A glutamate in a loop just beyond a helix marks the site on this target, 4-oxalocrotonate tautomerase from Symbiobacterium. The binder is an antibody Fv. All structures and binding effects described here are computed, not measured.

Target: MHRERSDRPMPFVTVDHFAGVDPQVRRLLQQRVAQVVVETLGAPPENVRVFTRAFSPEDAYRGDGDAAAALPMIRVELMSGRPLELKRRLMVALARTVAETLEVDVAQIRTVMYENEPYHFCFGETPR

Starting Fv: VH: EVQLVESGGGLMRPGGSLKLSCAASGFDLSKFSMSWVRQTPEKRLEWVAYIRRIGGIPYYADTEKGRFTISRDNAKNTLYLQLSSLKIEDTAMYYCVRPPDPKNPKYYWGQGTSVTVSS VL: DIKMTQSPSSMYASLGERVTFTCKASQDIYKQLSWFQQRPGKSPKTLIYRASKLIDGVPSRFSGSGSGQDYSLTISSLEYEDMGVYFCLQNFKQPGTFGGGTKLELK

This is the structural model for those sequences.
Amino acid sequence: MHRERSDRPMPFVTVDHFAGVDPQVRRLLQQRVAQVVVETLGAPPENVRVFTRAFSPEDAYRGDGDAAAALPMIRVELMSGRPLELKRRLMVALARTVAETLEVDVAQIRTVMYENEPYHFCFGETPR
Amino acid sequence: EVQLVESGGGLMRPGGSLKLSCAASGFDLSKFSMSWVRQTPEKRLEWVAYIRRIGGIPYYADTEKGRFTISRDNAKNTLYLQLSSLKIEDTAMYYCVRPPDPKNPKYYWGQGTSVTVSS
Amino acid sequence: DIKMTQSPSSMYASLGERVTFTCKASQDIYKQLSWFQQRPGKSPKTLIYRASKLIDGVPSRFSGSGSGQDYSLTISSLEYEDMGVYFCLQNFKQPGTFGGGTKLELK
Repeated sequence: MHRERSDRPMPFVTVDHFAGVDPQVRRLLQQRVAQVVVETLGAPPENVRVFTRAFSPEDAYRGDGDAAAALPMIRVELMSGRPLELKRRLMVALARTVAETLEVDVAQIRTVMYENEPYHFCFGETPR
Repeated sequence: EVQLVESGGGLMRPGGSLKLSCAASGFDLSKFSMSWVRQTPEKRLEWVAYIRRIGGIPYYADTEKGRFTISRDNAKNTLYLQLSSLKIEDTAMYYCVRPPDPKNPKYYWGQGTSVTVSS
Repeated sequence: DIKMTQSPSSMYASLGERVTFTCKASQDIYKQLSWFQQRPGKSPKTLIYRASKLIDGVPSRFSGSGSGQDYSLTISSLEYEDMGVYFCLQNFKQPGTFGGGTKLELK
């Protein structure tokens, strides 16, 4: 009988980046991001979803006018309840992985974590 | 000191094949994306091929697609360019180039190896 | 591919003269442009990156400017060792593409 674990993650990760990334590099990015989540959180691979979204340079802006530095942006959606140190390790590892794969300065990456209570999730037609 | 030394150039007939090598020293090749750039007899510079540090994913100029293969042997600290189906317009000086990364804004160029294709 | 157009293709100038080379991109490259000097018989050498930033060790008489599609390299007072060919390169979008070069000769 498989025990339900409250620490088993259901993470979604979205990476916003500038357009022009080679399709093979985009696939590699998705795979490496998923691997970081699996390794850091101990998540089953089938529970991890990774999305990439491409932006024209005209569609992103940083408030000081340095538009080229507005991306990448990483968004992480998790169920709440994990230790802070684990979440910090995940965000640092994600930023490093995205920077290496896309060949951008890690310092320009911003990562935001969004946590929700379990009852804010719905799996297909099944509310949790 | 970063050094890039190309070799393997020569005189070829159209349709021939040639493998260029670039011996890297002063840095670990596996930690950098690498490139080949050629300079035609008219002195025009043309980017030829690029290989990424992460995943080793190659990228080629459209005119060279399917005829050239970039690769590297990290154990030998050496970059390669396999030229196939050579054409007269492939005549050029071929440079091994380490392009910039976020911490290193400079391009590092070798001295080049000459490829001449004539009938 | 992004086309880079350099002008002039060649020029003669005197020692001490101020010279300016231009480079036009076929689209906005967001200042992702490098300038190179190639002395006779030598490999290209980076002078400027990100349109305006000087590589360490390059003389301060070299300066770069521009944004959008239009970029320039200026030598404020020409010296003997500045002879050679100057190239621009966009590195905004793969594949990186070079301008056709500007040959500078002393009069």

Numbering is sequential along each chain, and residues without a VH or VL label belong to the target. That glutamate, Glu103, initially meets VH Ser33, VH Tyr50 and VH Arg52. Each variant is built on and compared with the reference, the best design so far.

## Variant 1

Methionine in place of VL Tyr30, glutamine in place of VL Lys93 and methionine in place of VL Gln94 are predicted to be neutral. In CDR-L1, the tyrosine rests on Pro57, whereas flexible VL Met30 also reaches nonpolar Phe18, Ala67 and Ala68. VL Gln93 grazes Ala19 and Gly20. The broader contact brings no net gain, and the reference stays.

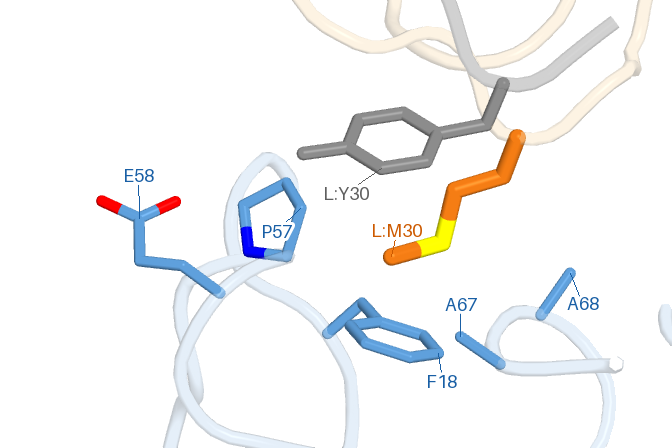
Methionine (orange) in place of VL Tyr30 (gray), with the target's Phe18, Pro57, Ala67 and Ala68 (blue). Each close-up shows one of several predicted models, with close polar atoms joined by dashes; a bond that most other predictions lack is treated as absent in the text.

## Variant 2

With arginine in place of VH Tyr59, asparagine in place of VL Asp28 and serine in place of VL Gly96, predicted affinity is essentially unchanged. In CDR-H2, the tyrosine only brushes Asp22, while the arginine forms a salt bridge with it. Neither VL position has a lasting contact. Nothing is kept.

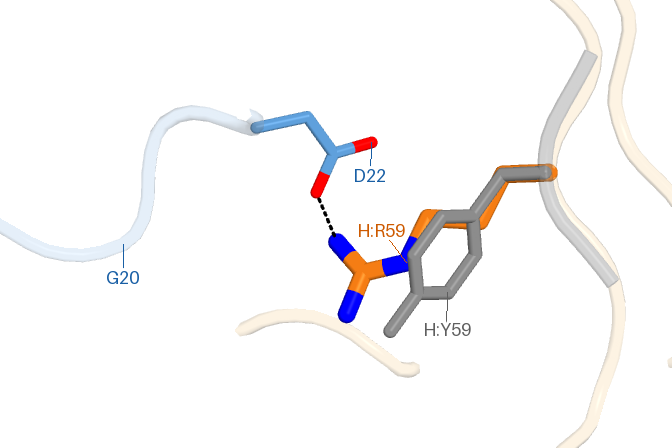
Arginine in place of VH Tyr59, with Gly20 and Asp22.

## Variant 3

Phenylalanine in place of VH Ser33, tyrosine in place of VH Arg53 and serine in place of VL Phe92 are predicted to impair binding severely. The complex cannot be modelled reliably. Phenylalanine cannot reproduce the serine's hydrogen bond to Glu103, a plausible cause, though the charge near Glu100 and the ring against Pro57 also disappear.

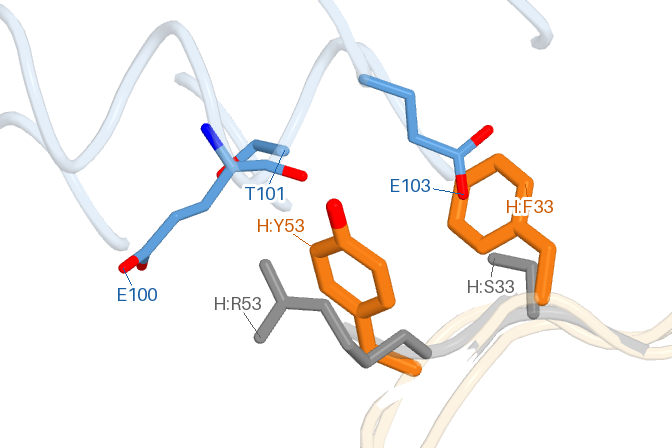
Tyrosine in place of VH Arg53 and phenylalanine in place of VH Ser33, overlaid on the reference pose with Glu100 and Glu103.

## Variant 4

Tyrosine in place of VH Arg52 and proline in place of VL Tyr30 are predicted to be strongly deleterious. No dependable binding geometry emerges. The arginine lies against Val25, hydrogen-bonds to the Thr101 backbone and pairs with Glu103. Tyrosine may fit this spot poorly, or proline may distort CDR-L1.

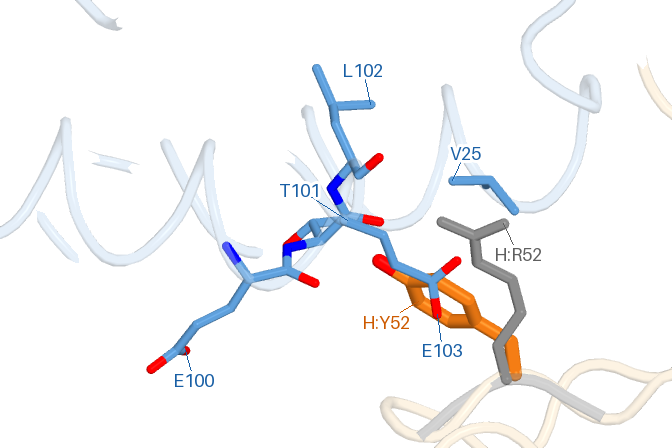
Tyrosine in place of VH Arg52, overlaid on the reference pose with Val25, Thr101 and Glu103.

## Variant 5

With serine in place of VH Arg53, leucine in place of VH Tyr59 and lysine in place of VL Tyr30, predicted affinity decreases sharply. The Fv's position becomes uncertain. VH Arg53 only skims Glu100 and Glu103, but may complement their polar surface better than a short serine. Lysine also brings charge beside nonpolar Pro57.

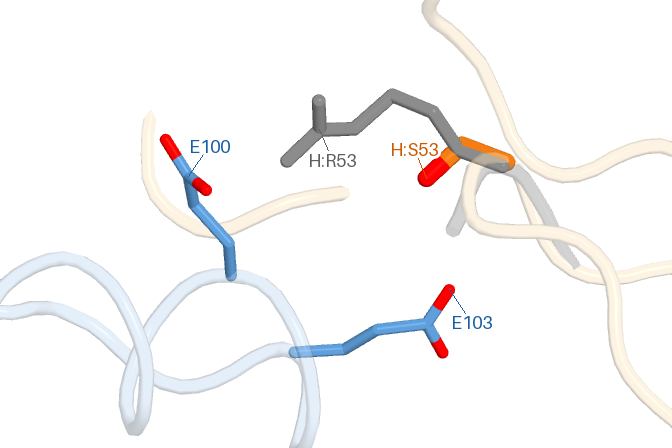
Serine in place of VH Arg53, overlaid on the reference pose with Glu100 and Glu103.

## Variant 6

Leucine in place of VH Ile54, glutamate in place of VH Gly55 and glutamate in place of VL Gln32 are predicted to impair binding greatly. The new contacts cannot be established. The isoleucine nestles against Arg32, Glu100 and Thr101, where leucine's different branching may fit less well. The glutamates add charge near nonpolar Leu28 and Ala68.

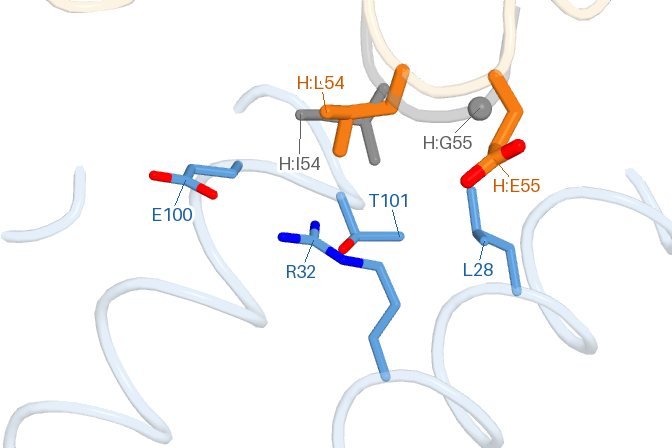
Leucine in place of VH Ile54 and glutamate in place of VH Gly55, with Leu28, Arg32, Glu100 and Thr101.

## Variant 7

For lysine in place of VH Arg53, glutamine in place of VH Ile54 and lysine in place of VH Pro102, predicted affinity decreases steeply. The model yields no trustworthy arrangement. Positive charge survives near Glu100, but polar side chains displace both the isoleucine and the CDR-H3 proline that covers Val104 and Asp105. Lost nonpolar contact may be responsible.

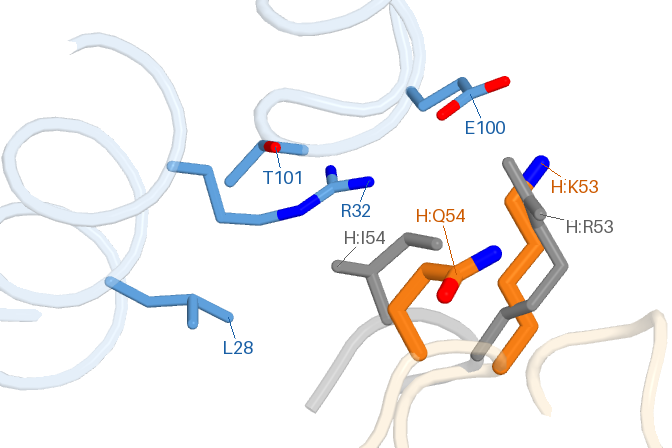
Glutamine in place of VH Ile54 and lysine in place of VH Arg53, overlaid on the reference pose with Arg32, Glu100 and Thr101.

## Variant 8

Asparagine in place of VH Ser33, threonine in place of VH Arg52 and methionine in place of VH Ile54 are predicted to be highly deleterious. Docking is again unresolved. Glu103 has its serine and arginine partners changed together, and threonine is probably too short to span Val25 and Thr101.

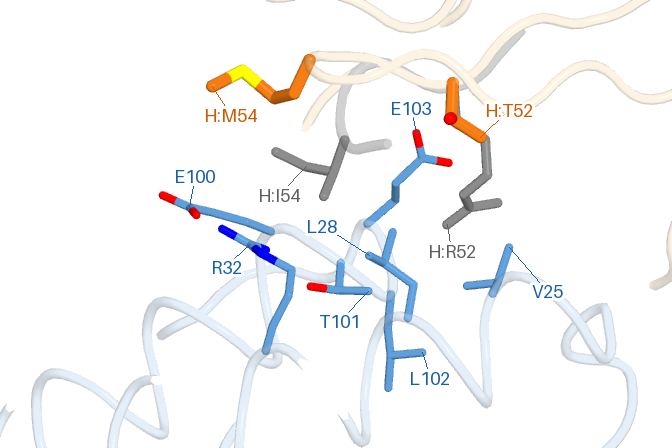
Threonine in place of VH Arg52 and methionine in place of VH Ile54, overlaid on the reference pose with Val25, Arg32, Thr101 and Glu103.

## Variant 9

Arginine in place of VH Tyr59, asparagine in place of VL Asp28 and glutamine in place of VL Lys93 are predicted to improve binding. The arginine again turns a glancing contact with Asp22 into a salt bridge, and VL Tyr30 gains a hydrogen bond to the Pro57 backbone. Variant 2 has that bridge too, so the difference seems to involve gaining VL Gln93 or retaining VL Gly96, although neither holds a steady contact. This variant becomes the reference.

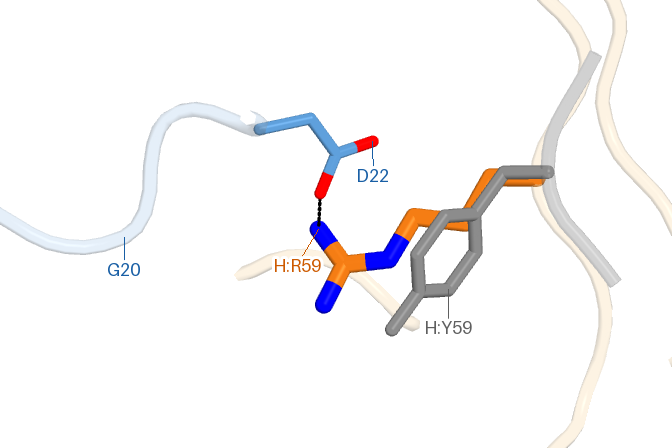
Arginine in place of VH Tyr59, with Gly20 and Asp22.

## Variant 10

With threonine in place of VH Ile54, asparagine in place of VH Arg59 and alanine in place of VL Phe92, predicted affinity decreases greatly. No placement is convincing. All three side chains shrink, presumably giving up the Asp22 salt bridge and some coverage of Thr101 and Pro57.

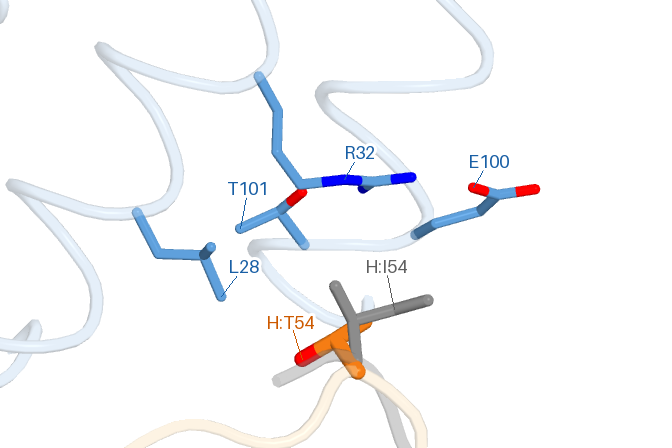
Threonine in place of VH Ile54, overlaid on the reference pose with Arg32, Glu100 and Thr101.

## Variant 11

Valine in place of VH Pro102 and asparagine in place of VL Phe92 are predicted to impair binding heavily. The original residues rest on Asp105 and Pro57 respectively, while the variant's contacts remain uncertain. Valine is also nonpolar, so the proline's ring may matter for shaping CDR-H3, though the VL replacement could equally contribute.

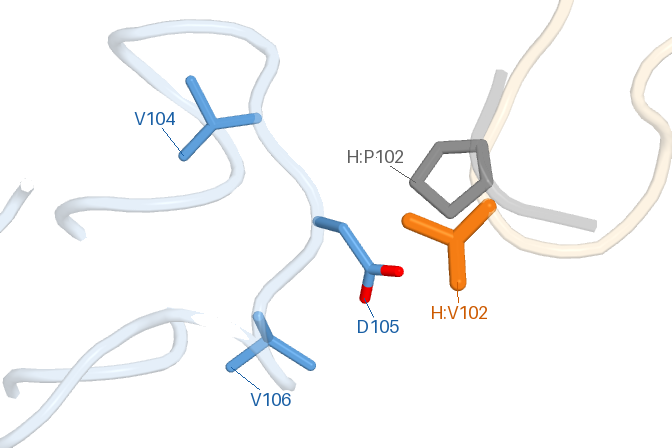
Valine in place of VH Pro102, with Val104, Asp105 and Val106.

## Variant 12

Alanine in place of VH Pro58, methionine in place of VL Tyr30 and glutamine in place of VL Phe92 are predicted to be beneficial. VL Met30 gives up the tyrosine's hydrogen bond but adds Phe18 to the contacts with Pro57, Ala67 and Ala68. VL Gln92 leaves Pro57 and grazes Phe18 and Ala19, and VH Ala58 has no lasting contact.

Elsewhere, VL Asn28 settles against Pro57 and hydrogen-bonds to Glu58, VL Gln93 meets Gly20, and VH Tyr50 fits less closely against Glu103. The gain may come from this wider VL rearrangement. All three replacements enter the reference.

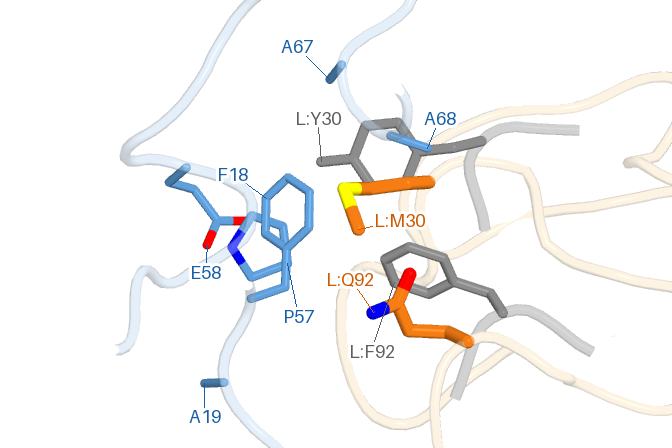
Methionine in place of VL Tyr30 and glutamine in place of VL Phe92, with Phe18, Ala19, Pro57 and Ala68.

## Variant 13

Glutamine in place of VH Arg53, leucine in place of VH Ile54 and aspartate in place of VL Asn28 are predicted to be severely deleterious. The complex is poorly defined. Glutamine cannot keep the salt bridge that the arginine now makes with Glu100, aspartate may repel Glu58, and the isoleucine's fit against Arg32 is altered.

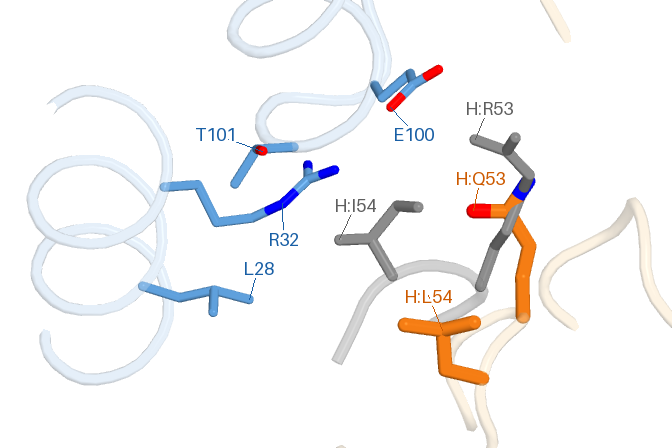
Leucine in place of VH Ile54 and glutamine in place of VH Arg53, overlaid on the reference pose with Arg32 and Glu100.

## Variant 14

Histidine in place of both VH Arg52 and VH Arg53, with asparagine in place of VL Gln93, is predicted to be neutral. The salt bridges to Glu103 and Glu100 vanish, but VH His52 retains Val25 and the Thr101 backbone hydrogen bond. VH His53 bonds to the Glu100 backbone and lies against Glu103, and VL Asn93 still meets Gly20. These contacts, with a new VH Ala58 backbone bond to Gln24, may offset the lost charges. The reference stands.

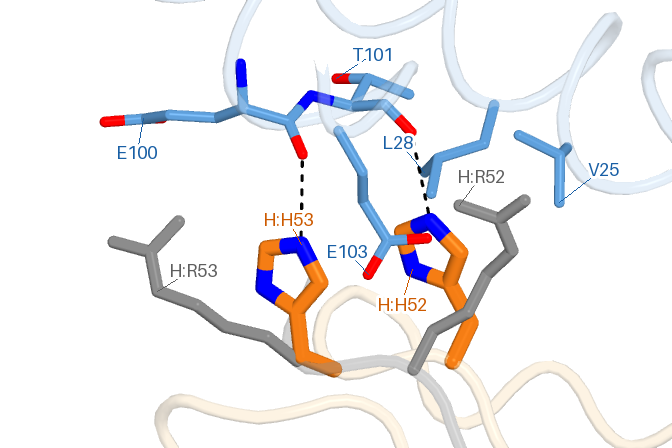
Histidine in place of VH Arg52 and VH Arg53, with Val25, Glu100, Thr101 and Glu103.

## Variant 15

With lysine in place of VH Pro100 and methionine in place of VL Gln94, predicted affinity increases. Neither original residue steadily touches the target, nor does the lysine, and the methionine merely brushes Glu103. The contacts do not explain the gain. Both replacements are carried forward.

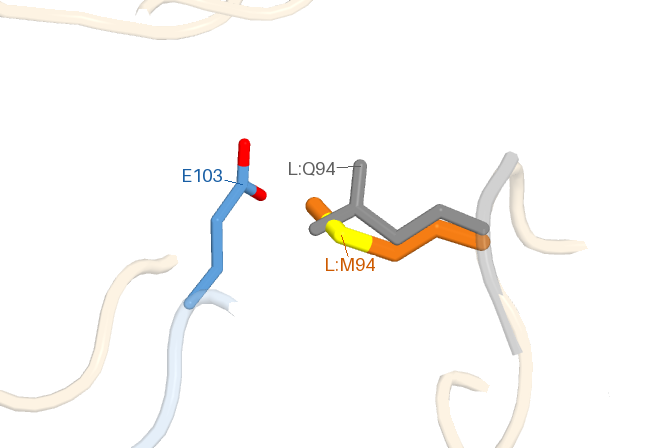
Methionine in place of VL Gln94, with Glu103.

## Variant 16

Alanine in place of VH Arg53 and glutamine in place of VL Asn28 are predicted to impair binding substantially. Alanine loses the arginine's light contact with Glu100. The longer glutamine stays on Pro57 but misses the Glu58 hydrogen bond, while VL Gln32 loses its fit against Ala68 and VL Gln93 against Gly20. Either replacement could be loosening the interface, and neither is kept.

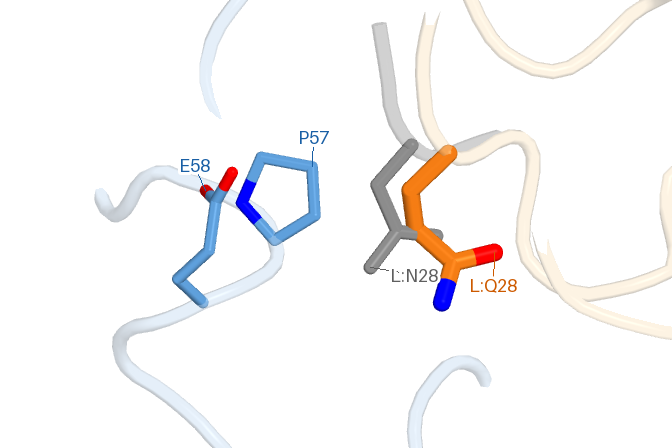
Glutamine in place of VL Asn28, with Pro57 and Glu58.

## What the target wants

The best design is variant 15, which accumulates VH Ala58, Arg59 and Lys100 and VL Asn28, Met30, Gln92, Gln93 and Met94. It is predicted to bind far better than the start, with moderate confidence in the modelled interface.

Final Fv: VH: EVQLVESGGGLMRPGGSLKLSCAASGFDLSKFSMSWVRQTPEKRLEWVAYIRRIGGIARYADTEKGRFTISRDNAKNTLYLQLSSLKIEDTAMYYCVRPKDPKNPKYYWGQGTSVTVSS VL: DIKMTQSPSSMYASLGERVTFTCKASQNIMKQLSWFQQRPGKSPKTLIYRASKLIDGVPSRFSGSGSGQDYSLTISSLEYEDMGVYFCLQNQQMPGTFGGGTKLELK

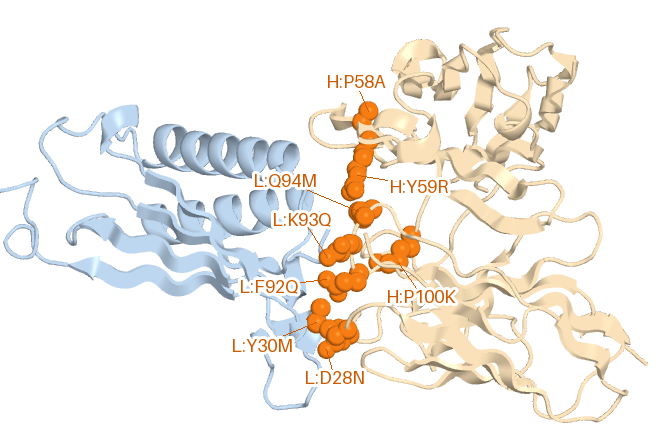
The final complex, with the target pale blue, the binder pale orange and side chains that differ from the start as orange spheres.

Since replacements always come in groups, preferences at single positions are inferences. The predictions favor hydrogen-bond donors around Glu103: VH Ser33, VH Tyr50 and VH Arg52, which also bonds to the Thr101 backbone. They favor arginine at VH 53 near Glu100 and at VH 59 opposite Asp22, although histidines at VH 52 and 53 are tolerated together. Nonpolar contact comes from VH Ile54 against Arg32 and Glu100, VH Ile57 against Gln24, Val25 and Leu28, and VH Pro102 along Glu103 to Asp105.

On the VL side, the predictions favor methionine at VL 30 over the Phe18 and Pro57 patch, a short neutral amide at VL 28 for Glu58, and glutamines at VL 32 and 93 beside Ala68 and Gly20.

The changes to avoid, seen only in variants with large predicted losses, are any replacement tried for VH Ser33, VH Ile54 or VH Pro102, anything tried besides histidine for VH Arg52 or VH Arg53, proline or lysine at VL 30, and small side chains at VL 92.